# Minibinder substitutions against a cupin domain-containing protein

The target was a cupin domain-containing protein from Eubacteriales.

Target sequence: MNYIYGKDLTSALDSEYRVYLCGNLKKPQDLKYIHDEKNEMGISHYRKFTADIPHLHTQALEYNYLISGSSKILILDTGEEFVFEEGSIFVIPPMTKYASKHLADTKILFFKSPGGNDKQLIEVDDKVSKWLSAW

Starting binder: NIKKEMFRNIYKLYYQIGKYDPKLEEKLQDLVVAVASGGKHPEYSIDEELESLGEYMKGLEEATKEHFAILDSLKELAREAKKQ

Predicted starting complex, target first:
């Protein structure tokens, strides 16, 4: 039986923007996590406005559940923008080039299958740079 | 242009170190916002984010020096063990 108590998770999230709940991390994490060779799950907590480096995942199917706050996703190939709020779930298929940004106090539960870091960064042009610069 | 060169250097640090170190990745994300906004975002300053990144990287350098000292000690202990 493998578990993480909520008080230990809350404590870890007080000091870290990302805490892994399960996976196979190459670098140790202070919070003991559930070992999983196939999948990866964690929580990201964006305390202030944050933009992620534009990227795609080469293999992973990425599930995202918005615990709280709000996120914007821009699909780079189509220009399509999505705005997700608390309680939303969205799935990013592999090989999808996207940019993302998050309002202050946004929390996301993510689940990736397969786990591991398969992020490939996408060059930022002037349009994407402006999009990343503010909500 | 300068902004493009900054992004290229951020990406270089990501591929060389950041993908293995979530704390470094977080600082690179902060720097992305600062650079994308031209330092005009109220919560992000290019100079402050570069200073924070530099302090973190300096800490990694200090840790690496300590690791080499430990390795030297292990080599010395191994030589002593062969004498027994």
């Amino acid at each position: 039986m493998n578990y993480i108590y909520g008080k230990d998770l809350t404590s870890a999230l007080d000091s870290e923007y990302r805490v892994y709940l399960c996976g196979n991390l190459k670098k140790p994490q202070d919070l003991k996590y559930i070992h999983d060779e196939k999948n990866e799950m964690g929580i990201s907590h964006y305390r202030k406005f944050t933009a992620d480096i534009p990227h795609l995942h080469t293999q992973a199917l990425e599930y995202n559940y918005l615990i709280s706050g709000s996120s914007k996703i821009l699909i780079l190939d189509t220009g399509e923008e999505f705005v997700f709020e608390e309680g939303s779930i969205f799935v990013i298929p592999p090989m999808t080039k996207y940019a993302s940004k998050h309002l202050a106090d946004t929390k996301i539960l993510f689940f990736k299958s397969p786990g591991g870091n398969d992020k490939q960064l996408i060059e930022v042009d002037d349009k994407v740079s402006k999009w990343l610069s503010a909500w | 242009n300068i902004k493009k060169e900054m992004f290229r250097n951020i990406y270089k640090l990501y591929y060389q170190i950041g993908k293995y170190d979530p704390k470094l990745e977080e600082k690179l994300q902060d720097l992305v916002v600062a650079v994308a906004s031209g330092g005009k975002h109220p919560e992000y300053s290019i100079d402050e984010e570069l200073e924070s990144l530099g302090e973190y990287m300096k800490g990694l350098e200090e840790a690496t020096k300590e690791h080499f000292a430990i390795l030297d000690s292990l080599k010395e202990l191994a030589r002593e063990a062969k004498k027994q």

All structures and binding outcomes described here were computed predictions, and none was measured.

## Helix 2 and the flanking loops

Round 1 made P22M/V33Q in the binder's second helix, where P22 had grazed target Y17 and V33 had rested against target F49 and A51. The pair ranked lower than the starting design, which remained the baseline. The variant could not be placed on the target with confidence. A polar glutamine may have suited that nonpolar patch poorly, but the loss of the proline could also have contributed.

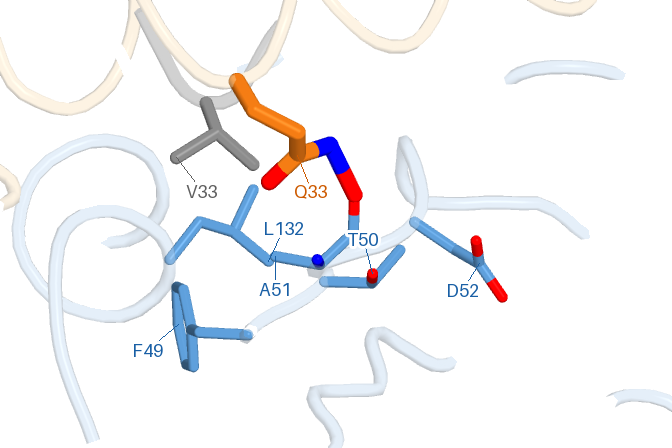
V33Q beside target F49, A51 and L132, with the old side chain in gray, the new one in orange and target residues in blue. Each close-up shows one of several predicted models, with close polar atoms joined by dashes; a bond that most other predictions lack is treated as absent in the text.

Round 2 tried E43D at a loop position that lightly touched target K48 and F49. The ranking was essentially unchanged, and the baseline stayed. The shorter acid still brushed K48, while binder K3 lost a hydrogen bond to target S129. Keeping the negative charge probably made this a mild change.

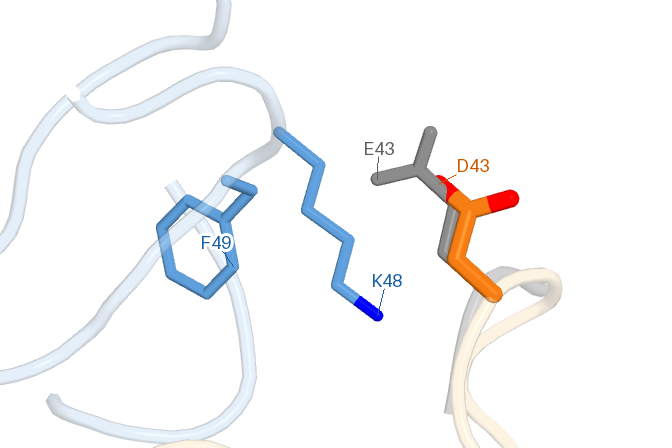
E43D near target K48 and F49.

In round 3, Y20W enlarged a binder loop residue that just reached target K27. It scored about level with the baseline and was not kept. The tryptophan lay against target K26, and the bond from binder K3 to target S129 again disappeared. The larger ring apparently offered no net advantage.

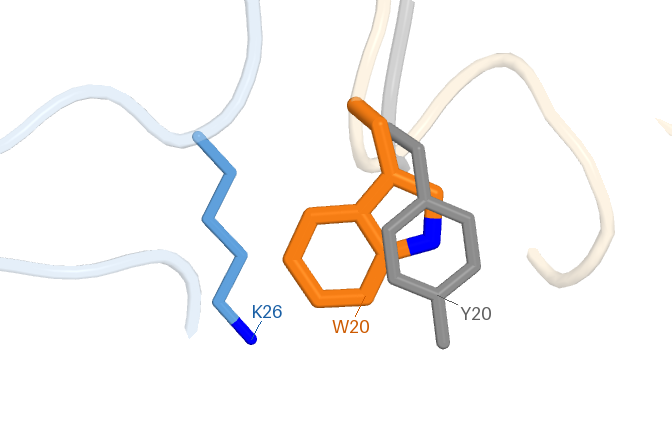
Y20W next to target K26.

Round 4 combined N1L, at a terminus with no stable target contact, with E26D, at a helix 2 position lying against target Y17. The modelled interface held steady, and neither substitution was adopted. L1 found no partner and D26 still met Y17. Binder E25 lost its salt bridge to target R18 but also its proximity to the like-charged D52, while binder Q29 traded a hydrogen bond to target D52 for packing against I53. These shifts may have cancelled out.

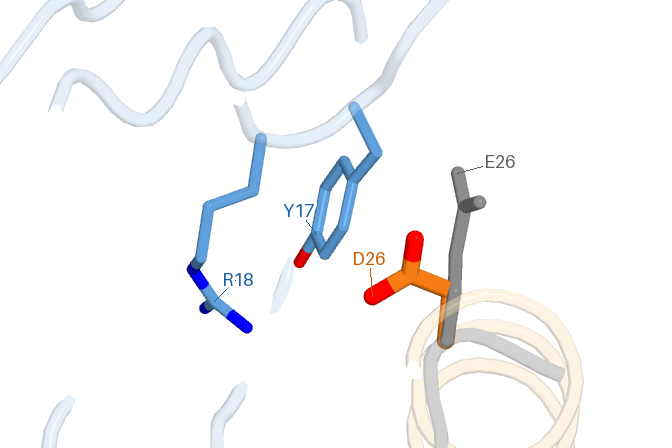
E26D beside target Y17 and R18.

Round 5 used E49Q to neutralize a helix 3 residue in marginal contact with target K48. The variant ranked alongside the baseline and was set aside. Q49 made no lasting contact, suggesting that the acid's attraction to that lysine had mattered little.

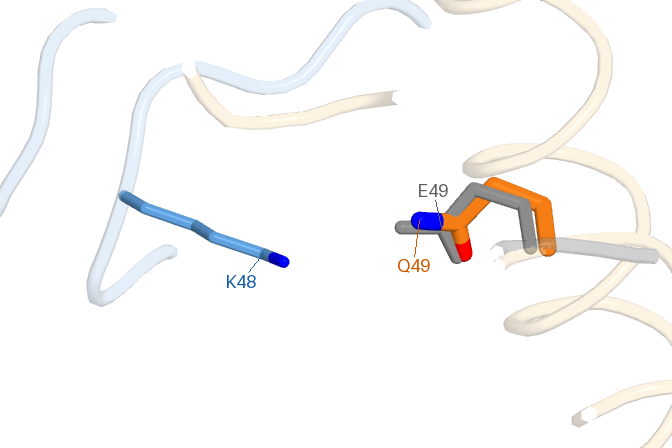
E49Q near target K48.

## The start of helix 1 and the polar contacts around helix 2

Round 6 introduced K3I early in helix 1, replacing the lysine that hydrogen-bonded to target S129. The design ranked far higher and became the baseline. I3 only skimmed S129. Elsewhere, binder K19 gained packing against target N117, and binder E62 formed a salt bridge with target K27. Binder Y14 lost its packing on target K119, and target D52 lost both its hydrogen bond from binder Q29 and its like-charged neighbour, binder E25. The local contact did not explain so large a gain, though the distant changes suggested that the binder had settled differently.

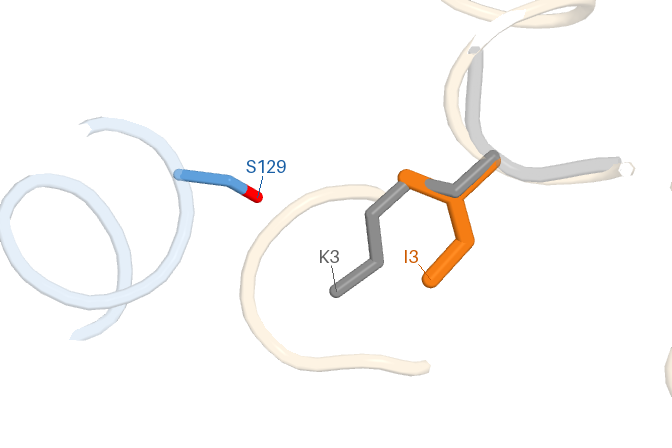
K3I beside target S129.

Round 7 shortened a helix 2 amide with Q29N. In the new baseline, Q29 hydrogen-bonded to target Y17 and packed against D52 and I53. The modelled interface deteriorated sharply. N29 hydrogen-bonded to Y17, D52 and the I53 backbone, but the packing was gone. Binder K19 and Y20 also lost packing against target N117 and K26, and the salt bridge from binder E62 broke. The shorter side chain may have made its bonds at the expense of the wider fit.

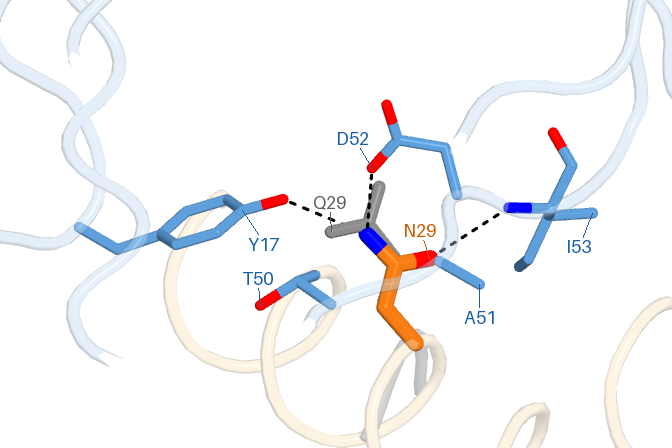
Q29N among target Y17, D52 and I53.

Round 8 paired I3V/K23Y, trimming the isoleucine near target S129 and replacing a helix 2 lysine that formed a salt bridge with target E16. This variant scored far below the baseline. No reliable bound arrangement emerged. Tyrosine could not have supplied the charge pairing, which was a plausible cause, but neither substitution was tested alone.

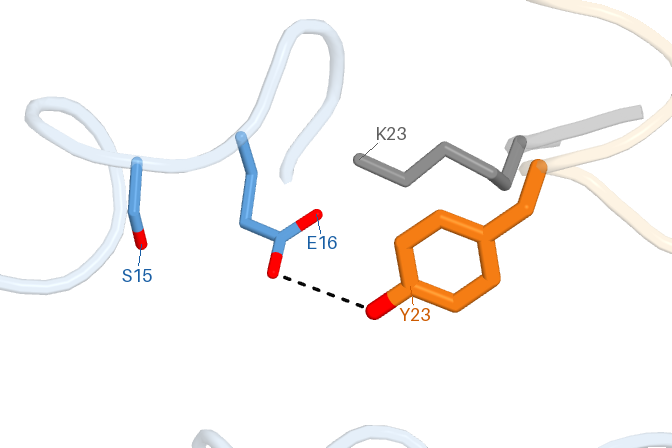
K23Y near target S15 and E16.

In round 9 the substitutions were Y20D/E25Q. Binder Y20 had leaned on target K26 from its loop, while E25 on helix 2 had formed salt bridges with target R18 and K119. The modelled interface improved, and both joined K3I in the baseline. D20 still lay against K26, whereas Q25 only grazed target Y17, R18 and N117. Binder V33 gained contact with target T50, and binder A36 lost contact with target S129. An acid may have suited the target's K26 and K27, and a neutral amide may have been easier to accommodate at position 25, but their contributions could not be separated.

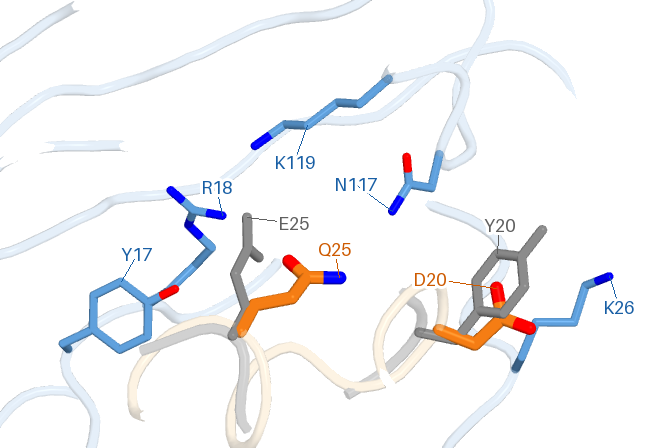
Y20D and E25Q with target Y17, R18, K26, N117 and K119.

## The face of helix 1 and the periphery

Round 10 made F7M, replacing a helix 1 ring that sat against target V124. The design ranked lower, so F7 stayed. The methionine had no persistent target contact, and binder A36 came away from target L132. Hydrophobicity alone seemed insufficient here, perhaps because a flexible chain could not reproduce the ring's broad, rigid surface.

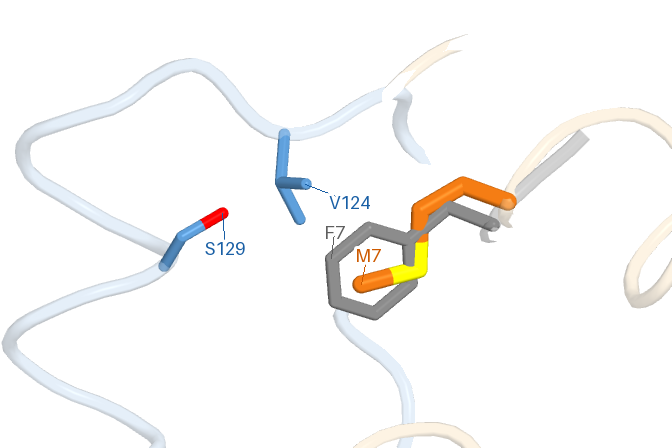
F7M near target V124 and S129.

Round 11 placed Y14P in helix 1, where the tyrosine hydrogen-bonded to target N117 and packed against L121. The result fell far below the baseline, and its position on the target was too uncertain to assign contacts. Proline removed both the ring and the hydroxyl, and with no backbone NH it probably disturbed the helix as well.

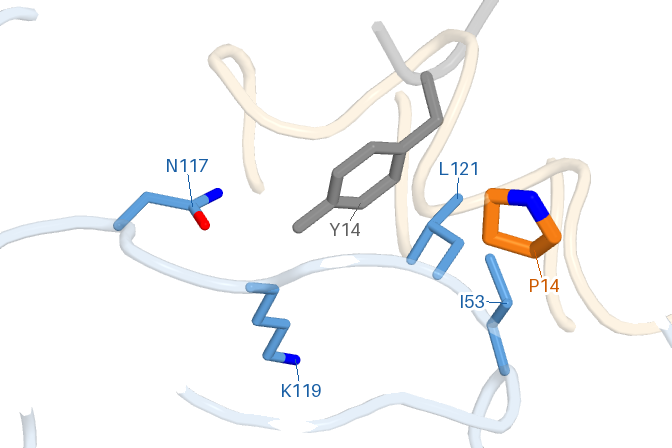
Y14P laid onto the earlier design's pose, beside target I53, N117, K119 and L121.

With R8A, round 12 removed a helix 1 arginine that formed a salt bridge with target E123. The ranking hardly moved, and the baseline kept R8. Alanine had no steady contact, while the backbone of binder P22 gained a hydrogen bond to target Y17. Either that bond compensated or the salt bridge was worth little, as is common when water competes for the charges.

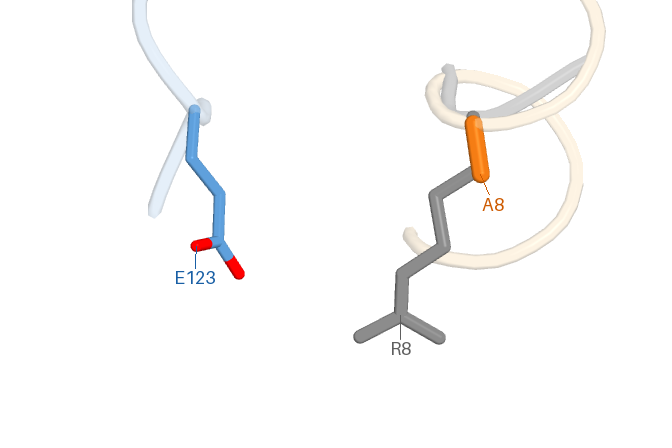
R8A opposite target E123.

Round 13 tested E43D/S73R. Loop residue E43 now rested on target K48, and S73 on helix 4 had no regular partner. The pair scored on a par with the baseline and was dropped. D43 touched K48 only lightly and R73 did not engage the target, consistent with both positions being peripheral.

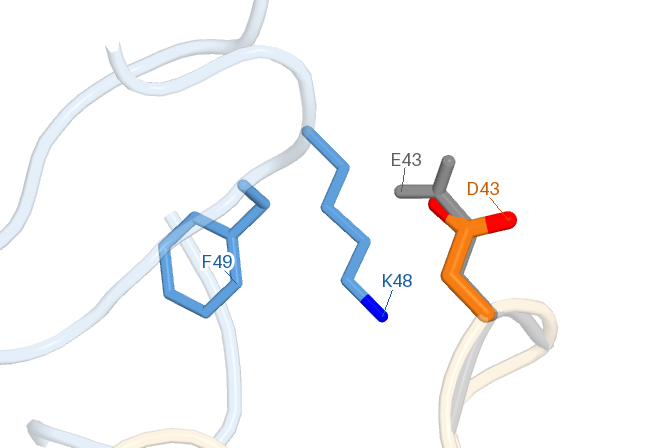
E43D alongside target K48 and F49.

Round 14 turned to Y15E in helix 1, whose tyrosine packed against target L121 and hydrogen-bonded to its backbone. The modelled interface neither improved nor deteriorated appreciably, and Y15 was retained. Glutamate kept the packing without the hydrogen bond, and binder Y14 gained contact with target I53. Its methylene groups may have covered enough of the leucine to stand in for the ring.

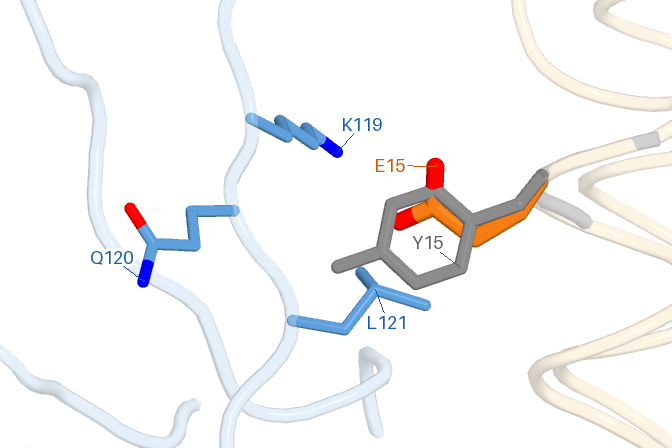
Y15E beside target K119, Q120 and L121.

Round 15 brought together Q16K/E43D, changing a helix 1 residue without steady target contact and the loop acid against target K48. The design ranked about the same and was not carried forward. K16 stayed unengaged, and D43 just reached K48. Binder F7 and A36 picked up target S129 while binder V33 lost target T50, an exchange that seemed to balance out.

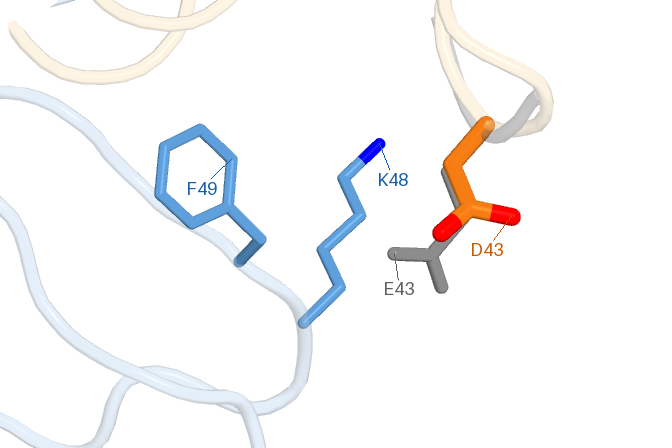
E43D with target K48 and F49.

## Around target N117, L121 and L132

Round 16 tried Y14K on the helix 1 tyrosine that linked target N117 and L121. The variant ranked much lower. K14 formed a salt bridge with target D52 but sat close to the positively charged target K119. Binder Y15 lost its hold on L121, and the backbone of binder K19 lost its hydrogen bond to N117. New helix 2 contacts with target R18 and A51 did not make up the difference. Losing the tyrosine's contacts probably loosened this region, with charge repulsion adding to the cost.

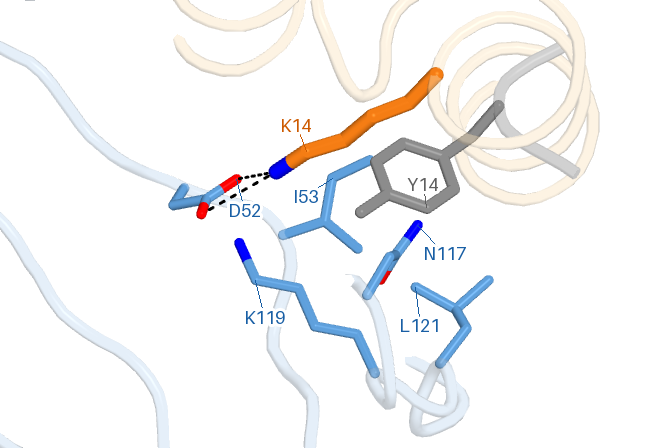
Y14K among target D52, N117, K119 and L121.

Round 17 made K19N/A36T. Loop residue K19 packed against target N117 and bonded to it through the backbone, while A36 on helix 2 lay against target L132 and S133. The pair scored below the baseline. N19 preserved both interactions, and T36 kept its neighbours and added target S129, so the contacts gave no clear explanation. A β-branched threonine might have crowded the site or suited the helix less well, but K19N could not be excluded.

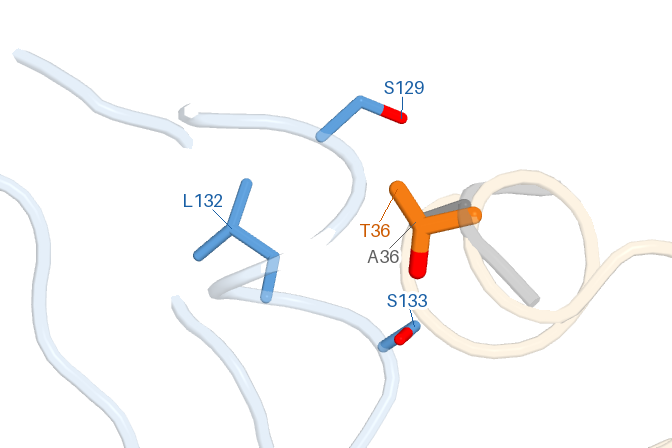
A36T against target S129, L132 and S133.

Round 18 applied R8T/Y14I to helix 1, replacing the arginine paired with target E123 and the tyrosine contacting target N117 and L121. The modelled interface deteriorated greatly. T8 had no stable partner, and I14 packed against target I53 and L121 without bonding to N117. Binder Y44 also lost its packing against target F49. Since R8A had been tolerated, Y14I was the likelier cause, although it was not isolated.

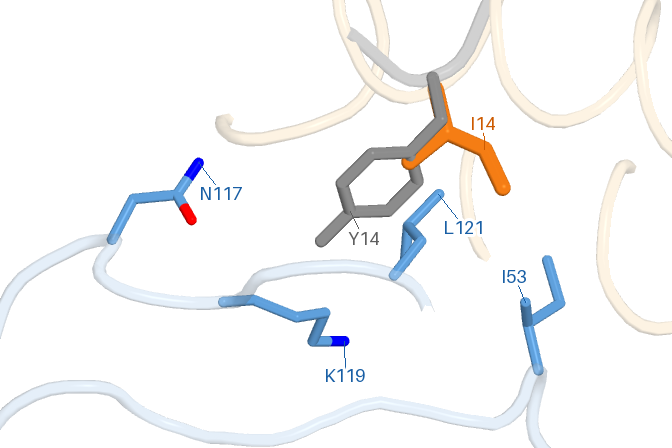
Y14I beside target I53, N117, K119 and L121.

## The interface as a whole

The best design was the baseline from round 9, which carried K3I/Y20D/E25Q. It ranked far higher than the start, and its interface was predicted with confidence.

Final binder: NIIKEMFRNIYKLYYQIGKDDPKLQEKLQDLVVAVASGGKHPEYSIDEELESLGEYMKGLEEATKEHFAILDSLKELAREAKKQ

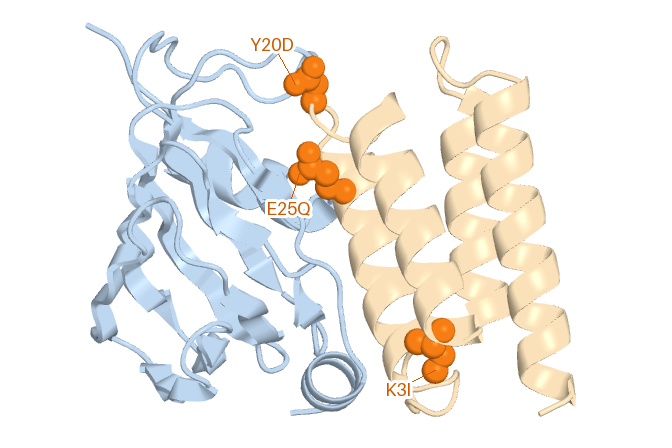
The final complex, with the target in pale blue, the binder in pale orange and side chains that differ from the start as orange spheres.

On helix 1, the predictions favored aromatic side chains along target residues 121 to 124. Binder F7 covered V124, and binder Y14 combined packing on L121 with a hydrogen bond to target N117. Every variant lacking Y14 ranked far lower. Binder Y11 contacted target I53, L121 and I122, though it was never varied. At binder position 3, isoleucine was strongly preferred to lysine despite its slight contact.

On helix 2, the favored design kept Q29 reaching target Y17 and D52, and K23 paired with target E16. Its compact nonpolar residues V32, V33 and A36 met target I53, F49 and L132 respectively. Of these binder positions, only 29 was tested alone. Binder acids D20, D21 and E62 faced target K26 and K27, with D20 favored as a pair with neutral Q25. The unvaried binder residues H41 and Y44 also covered target F49.

Binder positions 1, 8, 15, 16, 26, 43, 49 and 73 each tolerated a substitution. The predictions argued against replacing Y14, exchanging F7 for methionine or shortening Q29, and less directly against a polar residue at 33, a larger one at 36 or losing the charge at 23. They favored preserving packing and side-chain reach over adding hydrogen bonds or salt bridges at their expense.